The binder covered a mostly helical face of an anti-sigma factor antagonist from an unclassified Candidatus Omnitrophota bacterium. This surface mixed hydrophobic side chains with polar and charged ones and took in neighbouring loops. Nothing here was measured; all structures and outcomes are computed predictions.

Target sequence: MKAREGKVNIKIEKINDNVIVKLEGELNMNYSNMLRETFKKILKDGNIKVLIDFEKVGFIDSSGIATLLEMFQNLEKVGGRMRLCHVNKRNIGVFEITKVHKLFGIFENREDALKGL

Starting binder: SRRLREFIETLRKDLAPILPVPAERLPDGAVRQRARHEGRDRVMRVDKDRVTFYVDGVEQKSFDIDDLRQ

This is the structural model for those sequences.
């Protein structure tokens, strides 16, 4: 049976030294804790090159942005880097109005985001 | 940085009711979002790279985005 629609999923891939975190659903407060725990595990495992893929993200709120910034801060502490890709037109506005897009490298697609990561 | 951690907390706690609201461009070029939440007028103002949060017209916190990466 396939999973119910609207369920938040976090899928992890590794390509070389890069960890790709594919998010599905809505990054509201209820799901930001799950993402936060995933980020802690990624860091604990020693990964410092992280790409967040928003292709299946319909909505992000301030708790989601805060969780991404928290990971960004933690990666900077260890010399790592975080990039985003596939941020749709609806969601890019929240990044732009708060100016946090200046802190993230945001790319149209996964391939461009991985180049030089 | 201590400033980035404070900004993260502000996003999580203080800006949540404001961020979904459509932004308004002001005559001086700044961008403003505002909402009434829990009986108070809450405003986020963005001027160039500075984000400032107000409650009932009184500045609560201010952040320069370029300084958050230190």
């Amino acid at each position: 049976m396939k999973a119910r629609e609207g369920k938040v999923n976090i899928k992890i891939e590794k390509i070389n030294d890069n960890v790709i975190v594919k998010l599905e659903g809505e990054l509201n407060m209820n799901y930001s804790n799950m993402l936060r725990e995933t980020f802690k595990k990624i860091l604990k495992d020693g990964n410092i090159k992280v790409l967040i893929d928003f292709e299946k993200v319909g909505f992000i709120d301030s708790s989601g942005i805060a969780t991404l910034l928290e990971m960004f801060q933690n990666l900077e502490k260890v010399g790592g880097r975080m990039r985003l890709c596939h941020v749709n037109k609806r969601n890019i506005g929240v990044f732009e109005i708060t100016k946090v897009h200046k802190l993230f490298g945001i790319f149209e697609n996964r391939e461009d985001a991985l180049k030089g990561l | 940085s201590r400033r980035l951690r404070e900004f993260i907390e502000t996003l999580r706690k203080d800006l949540a009711p404001i961020l979904p609201v459509p932004a308004e461009r002001l005559p001086d070029g700044a961008v403003r979002q505002r909402a009434r939440h829990e009986g108070r007028d809450r405003v986020m103002r963005v001027d160039k790279d500075r984000v400032t949060f107000y409650v009932d017209g009184v500045e609560q916190k201010s952040f320069d985005i370029d300084d958050l990466r230190q």

## Design 1: Val51Ile

Binder Val51, in the fourth strand, only grazed target Thr98. Note that Val51Ile improved predicted affinity, and it was kept. Isoleucine rested against Thr98 and Lys99, its extra carbon probably filling a small gap.

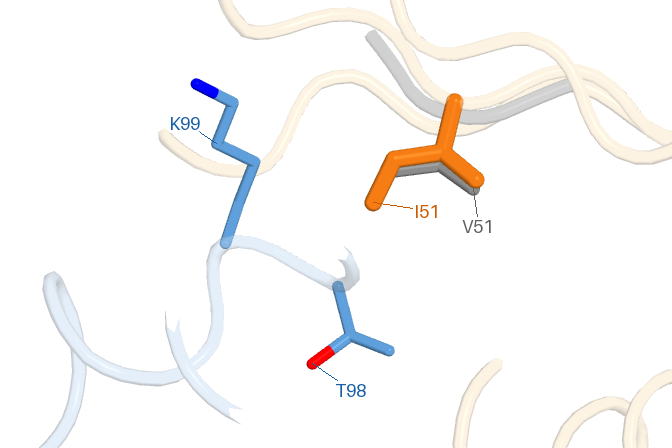
Val51Ile beside Thr98 and Lys99, with the old side chain gray, the new one orange and target residues blue. Each close-up shows one of several predicted models, with close polar atoms joined by dashes; a bond that most other predictions lack is treated as absent in the text.

## Design 2: Leu19Ile

The binder's loop residue Leu19 lay against target Ser62 and Thr98. Introducing Leu19Ile brought a decline in predicted binding, so it was dropped. Isoleucine kept both partners, though binder Leu4 lost Phe72. Branching next to the backbone may suit this loop poorly.

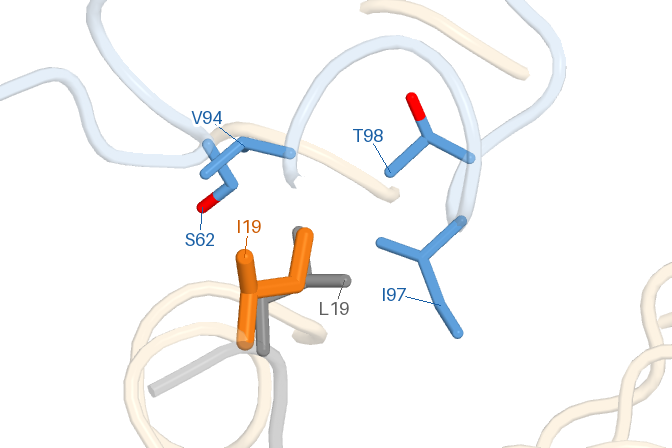
Leu19Ile near target Ser62 and Thr98.

## Design 3: Arg5Asp + Ala16Asn

Binder Arg5, in the first helix, brushed target Gln73, and loop residue Ala16 brushed Ser62. Benchmarked against the parent sequence, the variant ranked about equally for predicted binding and was set aside. Aspartate hydrogen-bonded to Gln73 and asparagine to Ser62, but such bonds may merely replace bonds to water.

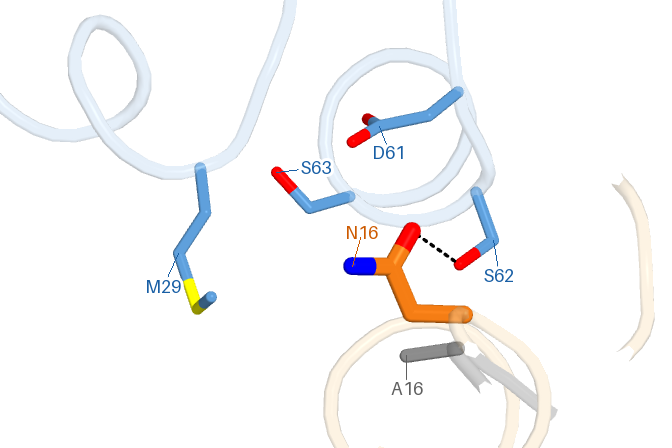
Ala16Asn near target Asp61, Ser62 and Ser63.

## Design 4: Ala16Lys

Binder Ala16 again started in slight contact with target Ser62. Per the model, Ala16Lys probably left recognition intact, and it was not adopted. Lysine skimmed Met29, Asp61, Ser62 and Ser63 without forming a salt bridge.

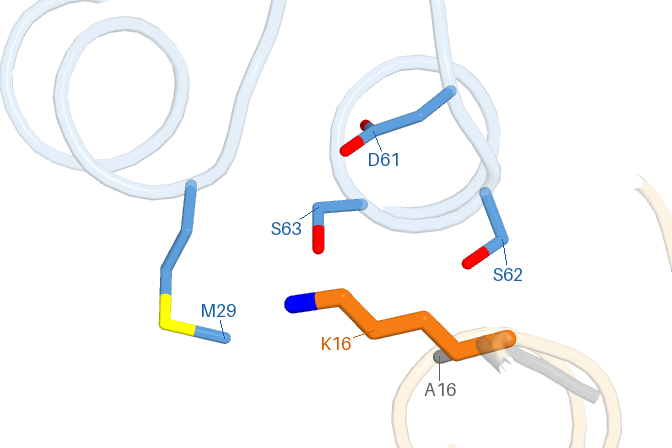
Ala16Lys near target Met29, Asp61, Ser62 and Ser63.

## Design 5: Leu11Ile

Binder Leu11, in the first helix, made a backbone hydrogen bond with target Ser62. Leu11Ile raised predicted affinity and joined the parent sequence. Isoleucine nestled against Ile65 and Ala66, and binder Leu15 and Leu19 reached Ser62 and Asp61, respectively. Better hydrophobic fit apparently outweighed lost contacts with Thr98.

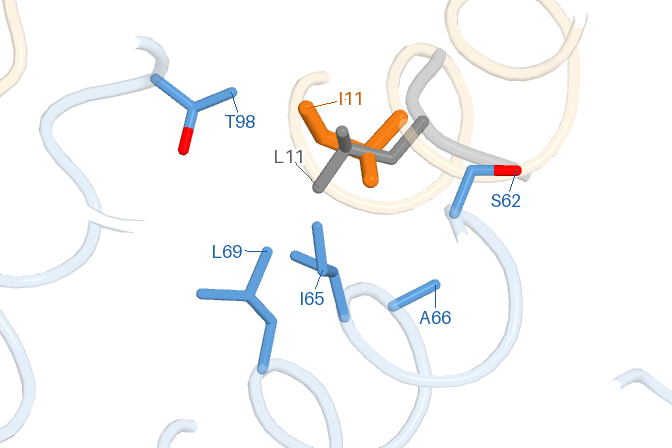
Leu11Ile near target Ser62, Ile65 and Ala66.

## Design 6: Leu4Phe + Arg5Pro + Phe7Ala

In the binder's first helix, Leu4 touched target Phe72 and Gln73, Arg5 sat near like-charged Lys77, and Phe7 covered Leu69 and Val100. Introducing these mutations gave a steep decline in predicted binding, and they were discarded. Phe4 added Leu69, but Pro5 only grazed Gln73 and Ala7 made no lasting contact. Losing the ring at position 7 and putting proline in a helix could both have hurt.

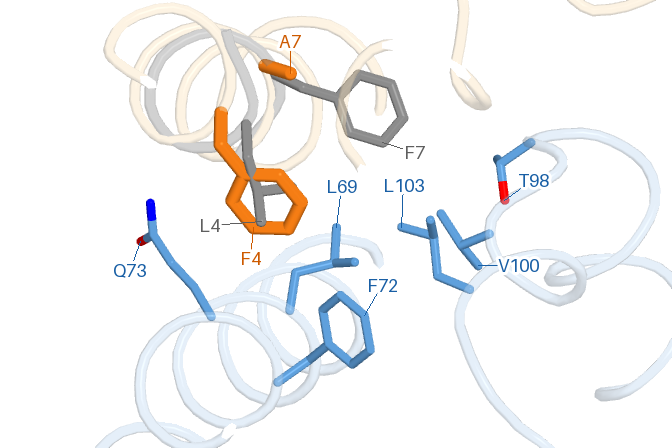
Leu4Phe and Phe7Ala near target Leu69, Phe72, Gln73 and Val100.

## Design 7: Val46Leu + Asp49Glu

Binder Val46, in the third strand, touched target Lys99, while loop residue Asp49 formed a salt bridge with Lys102. Against the parent sequence, the pair ranked far lower for predicted binding and was rejected. Leucine added Ile97 and glutamate kept the bridge, but binder Ile51 lost Lys99 and Asp66 lost its bridge to Lys102. Either longer side chain may have crowded its neighbours.

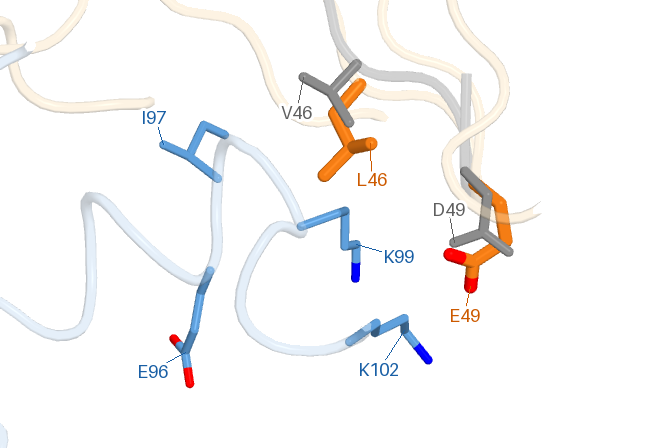
Val46Leu and Asp49Glu near target Ile97, Lys99 and Lys102.

## Design 8: Lys13Tyr + Pro20Phe

Neither the binder's helical Lys13 nor its loop residue Pro20 had a stable target contact. Per the model, the pair probably enhanced recognition, and both were carried forward. Tyr13 still made no lasting contact, whereas Phe20 reached Phe59, Ile60, Asp61 and Val94. Covering this largely hydrophobic patch seemed the likelier cause, although the mutations came together.

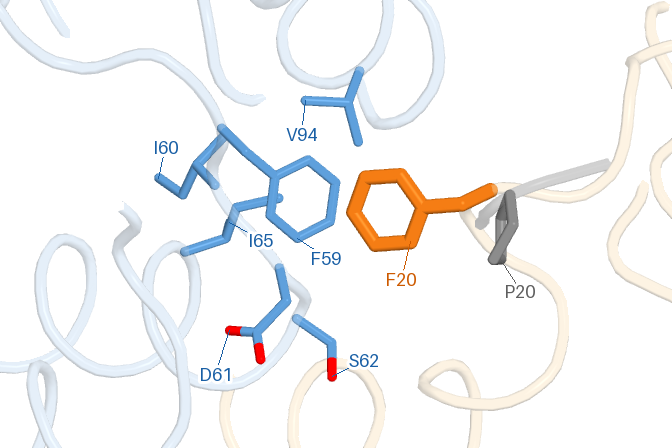
Pro20Phe near target Phe59, Ile60, Asp61 and Val94.

## Design 9: Leu19Gln

Binder Leu19 now touched target Ser62, Val94 and Thr98. Leu19Gln left predicted affinity about as it was, so leucine stayed. Glutamine lay against Asp61 and Ser62 and hydrogen-bonded to the Ser62 backbone, perhaps offsetting the lost hydrophobic contact. Unlike isoleucine, both tolerated residues are unbranched next to the backbone.

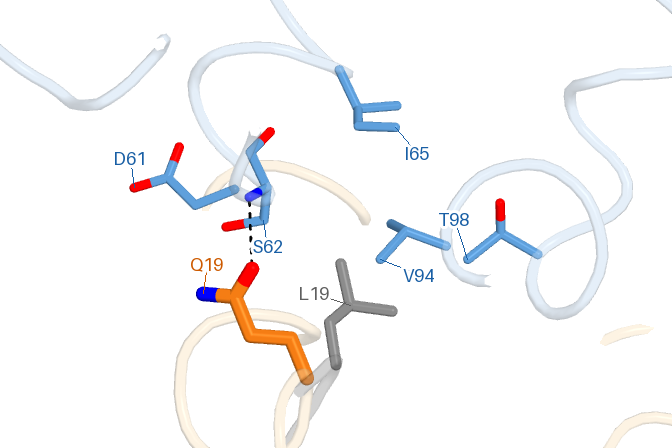
Leu19Gln near target Asp61, Ser62 and Val94.

## Design 10: Ser1Gln + Leu11's replacement, Ile11Tyr

The backbone of binder Ser1 hydrogen-bonded to target Gln73, and Ile11 touched Ser62, Ile65, Ala66 and Thr98. With Ser1Gln + Ile11Tyr came a decline in predicted binding, and neither was kept. Gln1 preserved the bond. Tyrosine lost Ala66, gained Leu69 and Val100, and hydrogen-bonded to Thr98. Its ring may have been too bulky, but it was not tested alone.

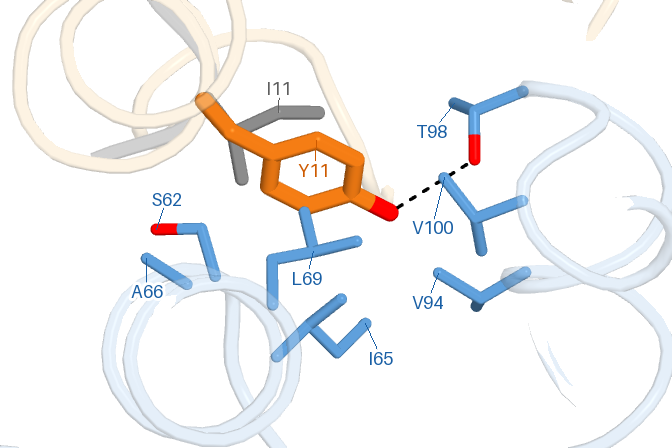
Ile11Tyr near target Ala66, Leu69, Thr98 and Val100.

## Design 11: Phe7Asn

Binder Phe7 covered target Leu69 and Val100. Compared with the parent sequence, Phe7Asn ranked far lower for predicted binding and was dropped. Asparagine held no stable contact, and binder Ser1 and Leu4 lost Gln73 and Phe72, respectively. Consistent with the earlier alanine variant, this patch seemed to need a large hydrophobic partner.

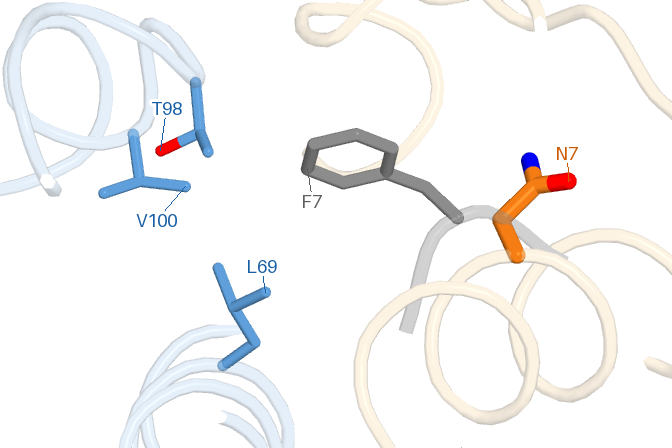
Phe7Asn near target Leu69 and Val100.

## Design 12: Phe20Ile

Binder Phe20 spanned target Phe59, Ile60, Asp61 and Val94. Per the model, Phe20Ile probably impaired recognition, so phenylalanine remained. Isoleucine made no lasting contact, suggesting that hydrophobicity was insufficient without the ring's reach. Since Tyr13 was unchanged, this also supported Phe20's role in design 8.

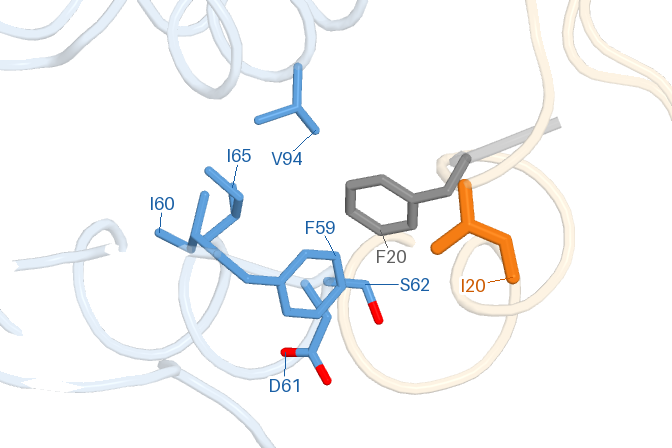
Phe20Ile near target Phe59, Ile60, Asp61 and Val94.

## Design 13: Arg12Pro + Ala23Val + Lys48Gly

The binder's helical Arg12 touched target Ala66 and bridged to Glu70, despite nearby Arg36. In the loops, Ala23 brushed Ile97 and the Lys48 backbone hydrogen-bonded to Lys99. Together these mutations sharply weakened predicted affinity and were discarded. The complex could not be modelled reliably, leaving new contacts unknown. Proline would remove the bridge and could distort the helix, but its share was uncertain.

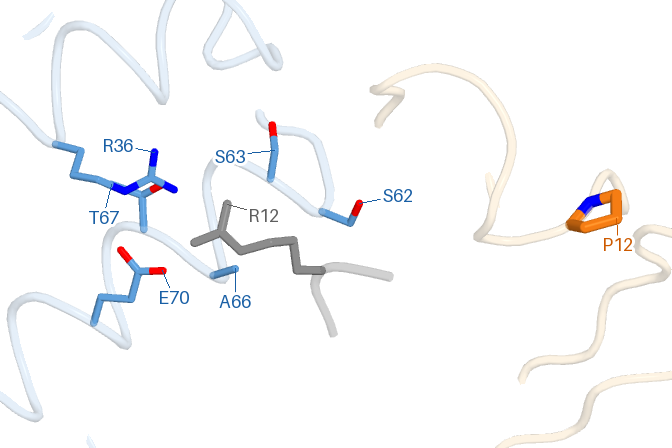
Arg12Pro, overlaid on the parent's pose, near target Arg36, Ala66 and Glu70.

## Design 14: Ala16Gln + Gln33Leu + Val43Glu

Binder Ala16 grazed target Ser62, Gln33 in the second strand touched Ile97, and Val43 in the third had no stable contact. Introducing all three gave an improvement in predicted binding, and they were kept. Gln16 lay against Asp61 and hydrogen-bonded to Ser62, including its backbone. Leu33 gave Ile97 a hydrophobic partner, while Glu43 stayed off the interface. Asn16 had made similar bonds without a net gain, so Leu33 may have mattered, but no mutation was isolated.

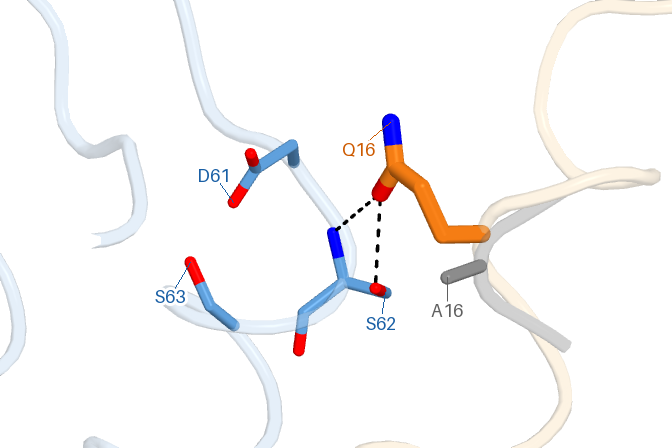
Ala16Gln near target Asp61, Ser62 and Ser63.

## Design 15: Arg69Tyr

The binder's loop residue Arg69 touched target Phe72 and Leu103, bridged to Glu76 and hydrogen-bonded to the Leu103 backbone. Benchmarked against the parent sequence, Arg69Tyr ranked far lower for predicted binding and was rejected. Tyrosine kept only side-by-side contact with Leu103, which binder Ile65 and Leu68 both lost. Arginine's charge and reach probably secured this corner.

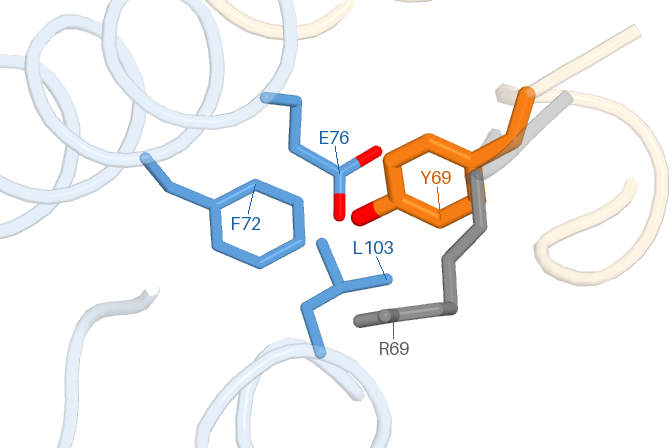
Arg69Tyr near target Phe72, Glu76 and Leu103.

## Design 16: Arg12Glu + Leu15Glu + Asp49Lys

Binder Arg12 bridged to target Glu70, helical Leu15 touched Ser62, and Asp49 bridged to Lys102. Per the model, these mutations probably impaired recognition severely, and none was kept. No trustworthy arrangement of the complex emerged. The charge reversals could have turned both bridges into repulsions, and Glu15 might have buried a charge, but these effects could not be separated.

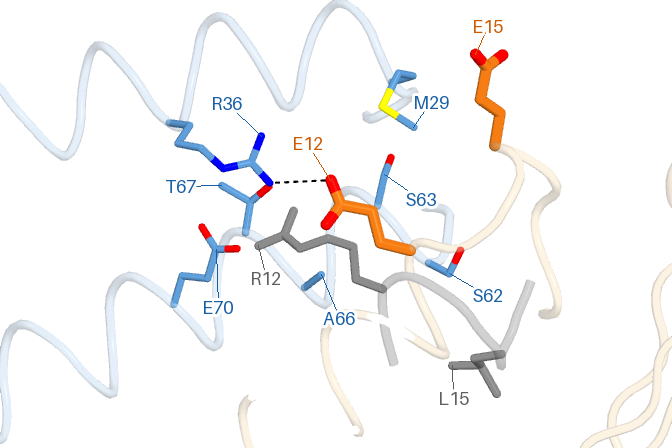
Arg12Glu and Leu15Glu near target Arg36, Ser62 and Glu70.

## What this target wants from a binder

Design 14 was the best overall, carrying Leu11Ile + Lys13Tyr + Ala16Gln + Pro20Phe + Gln33Leu + Val43Glu + Val51Ile. Its predicted binding far surpassed the starting binder's, and its interface was modelled with confidence.

Final binder: SRRLREFIETIRYDLQPILFVPAERLPDGAVRLRARHEGRDREMRVDKDRITFYVDGVEQKSFDIDDLRQ

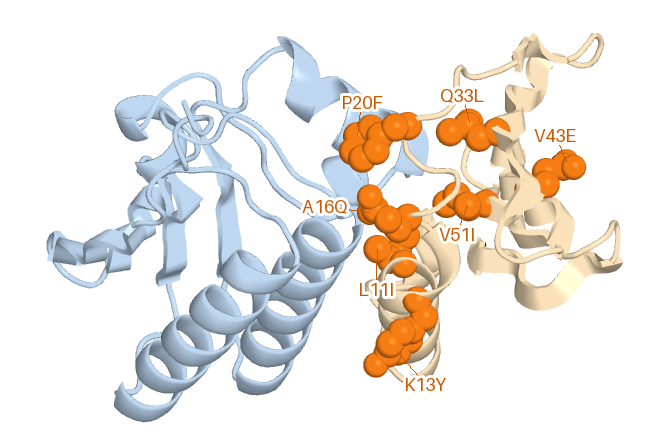
The final complex, with the target pale blue, the binder pale orange and side chains that differ from the start as orange spheres.

The predictions favored a large hydrophobic residue at binder position 7 over target Leu69 and Val100, and an aromatic ring at 20 beside Phe59. They preferred isoleucine at 11, against Ile65 and Ala66, and at 51, against Lys99. Arginine at 69 suited Glu76 and Leu103. Less directly, they supported keeping Arg12 opposite Glu70, Asp49 and Asp66 opposite Lys102, and Gln16 and Leu33 beside Ser62 and Ile97.

They disfavored small or polar residues at 7 and isoleucine at 19 or 20. Combined mutations also cautioned against proline in the first helix, reversed salt-bridge charges, and extra bulk at 11, 46 or 49. New hydrogen bonds did not reliably improve predicted binding; fitting the target's hydrophobic patches while preserving its charge partners fared better.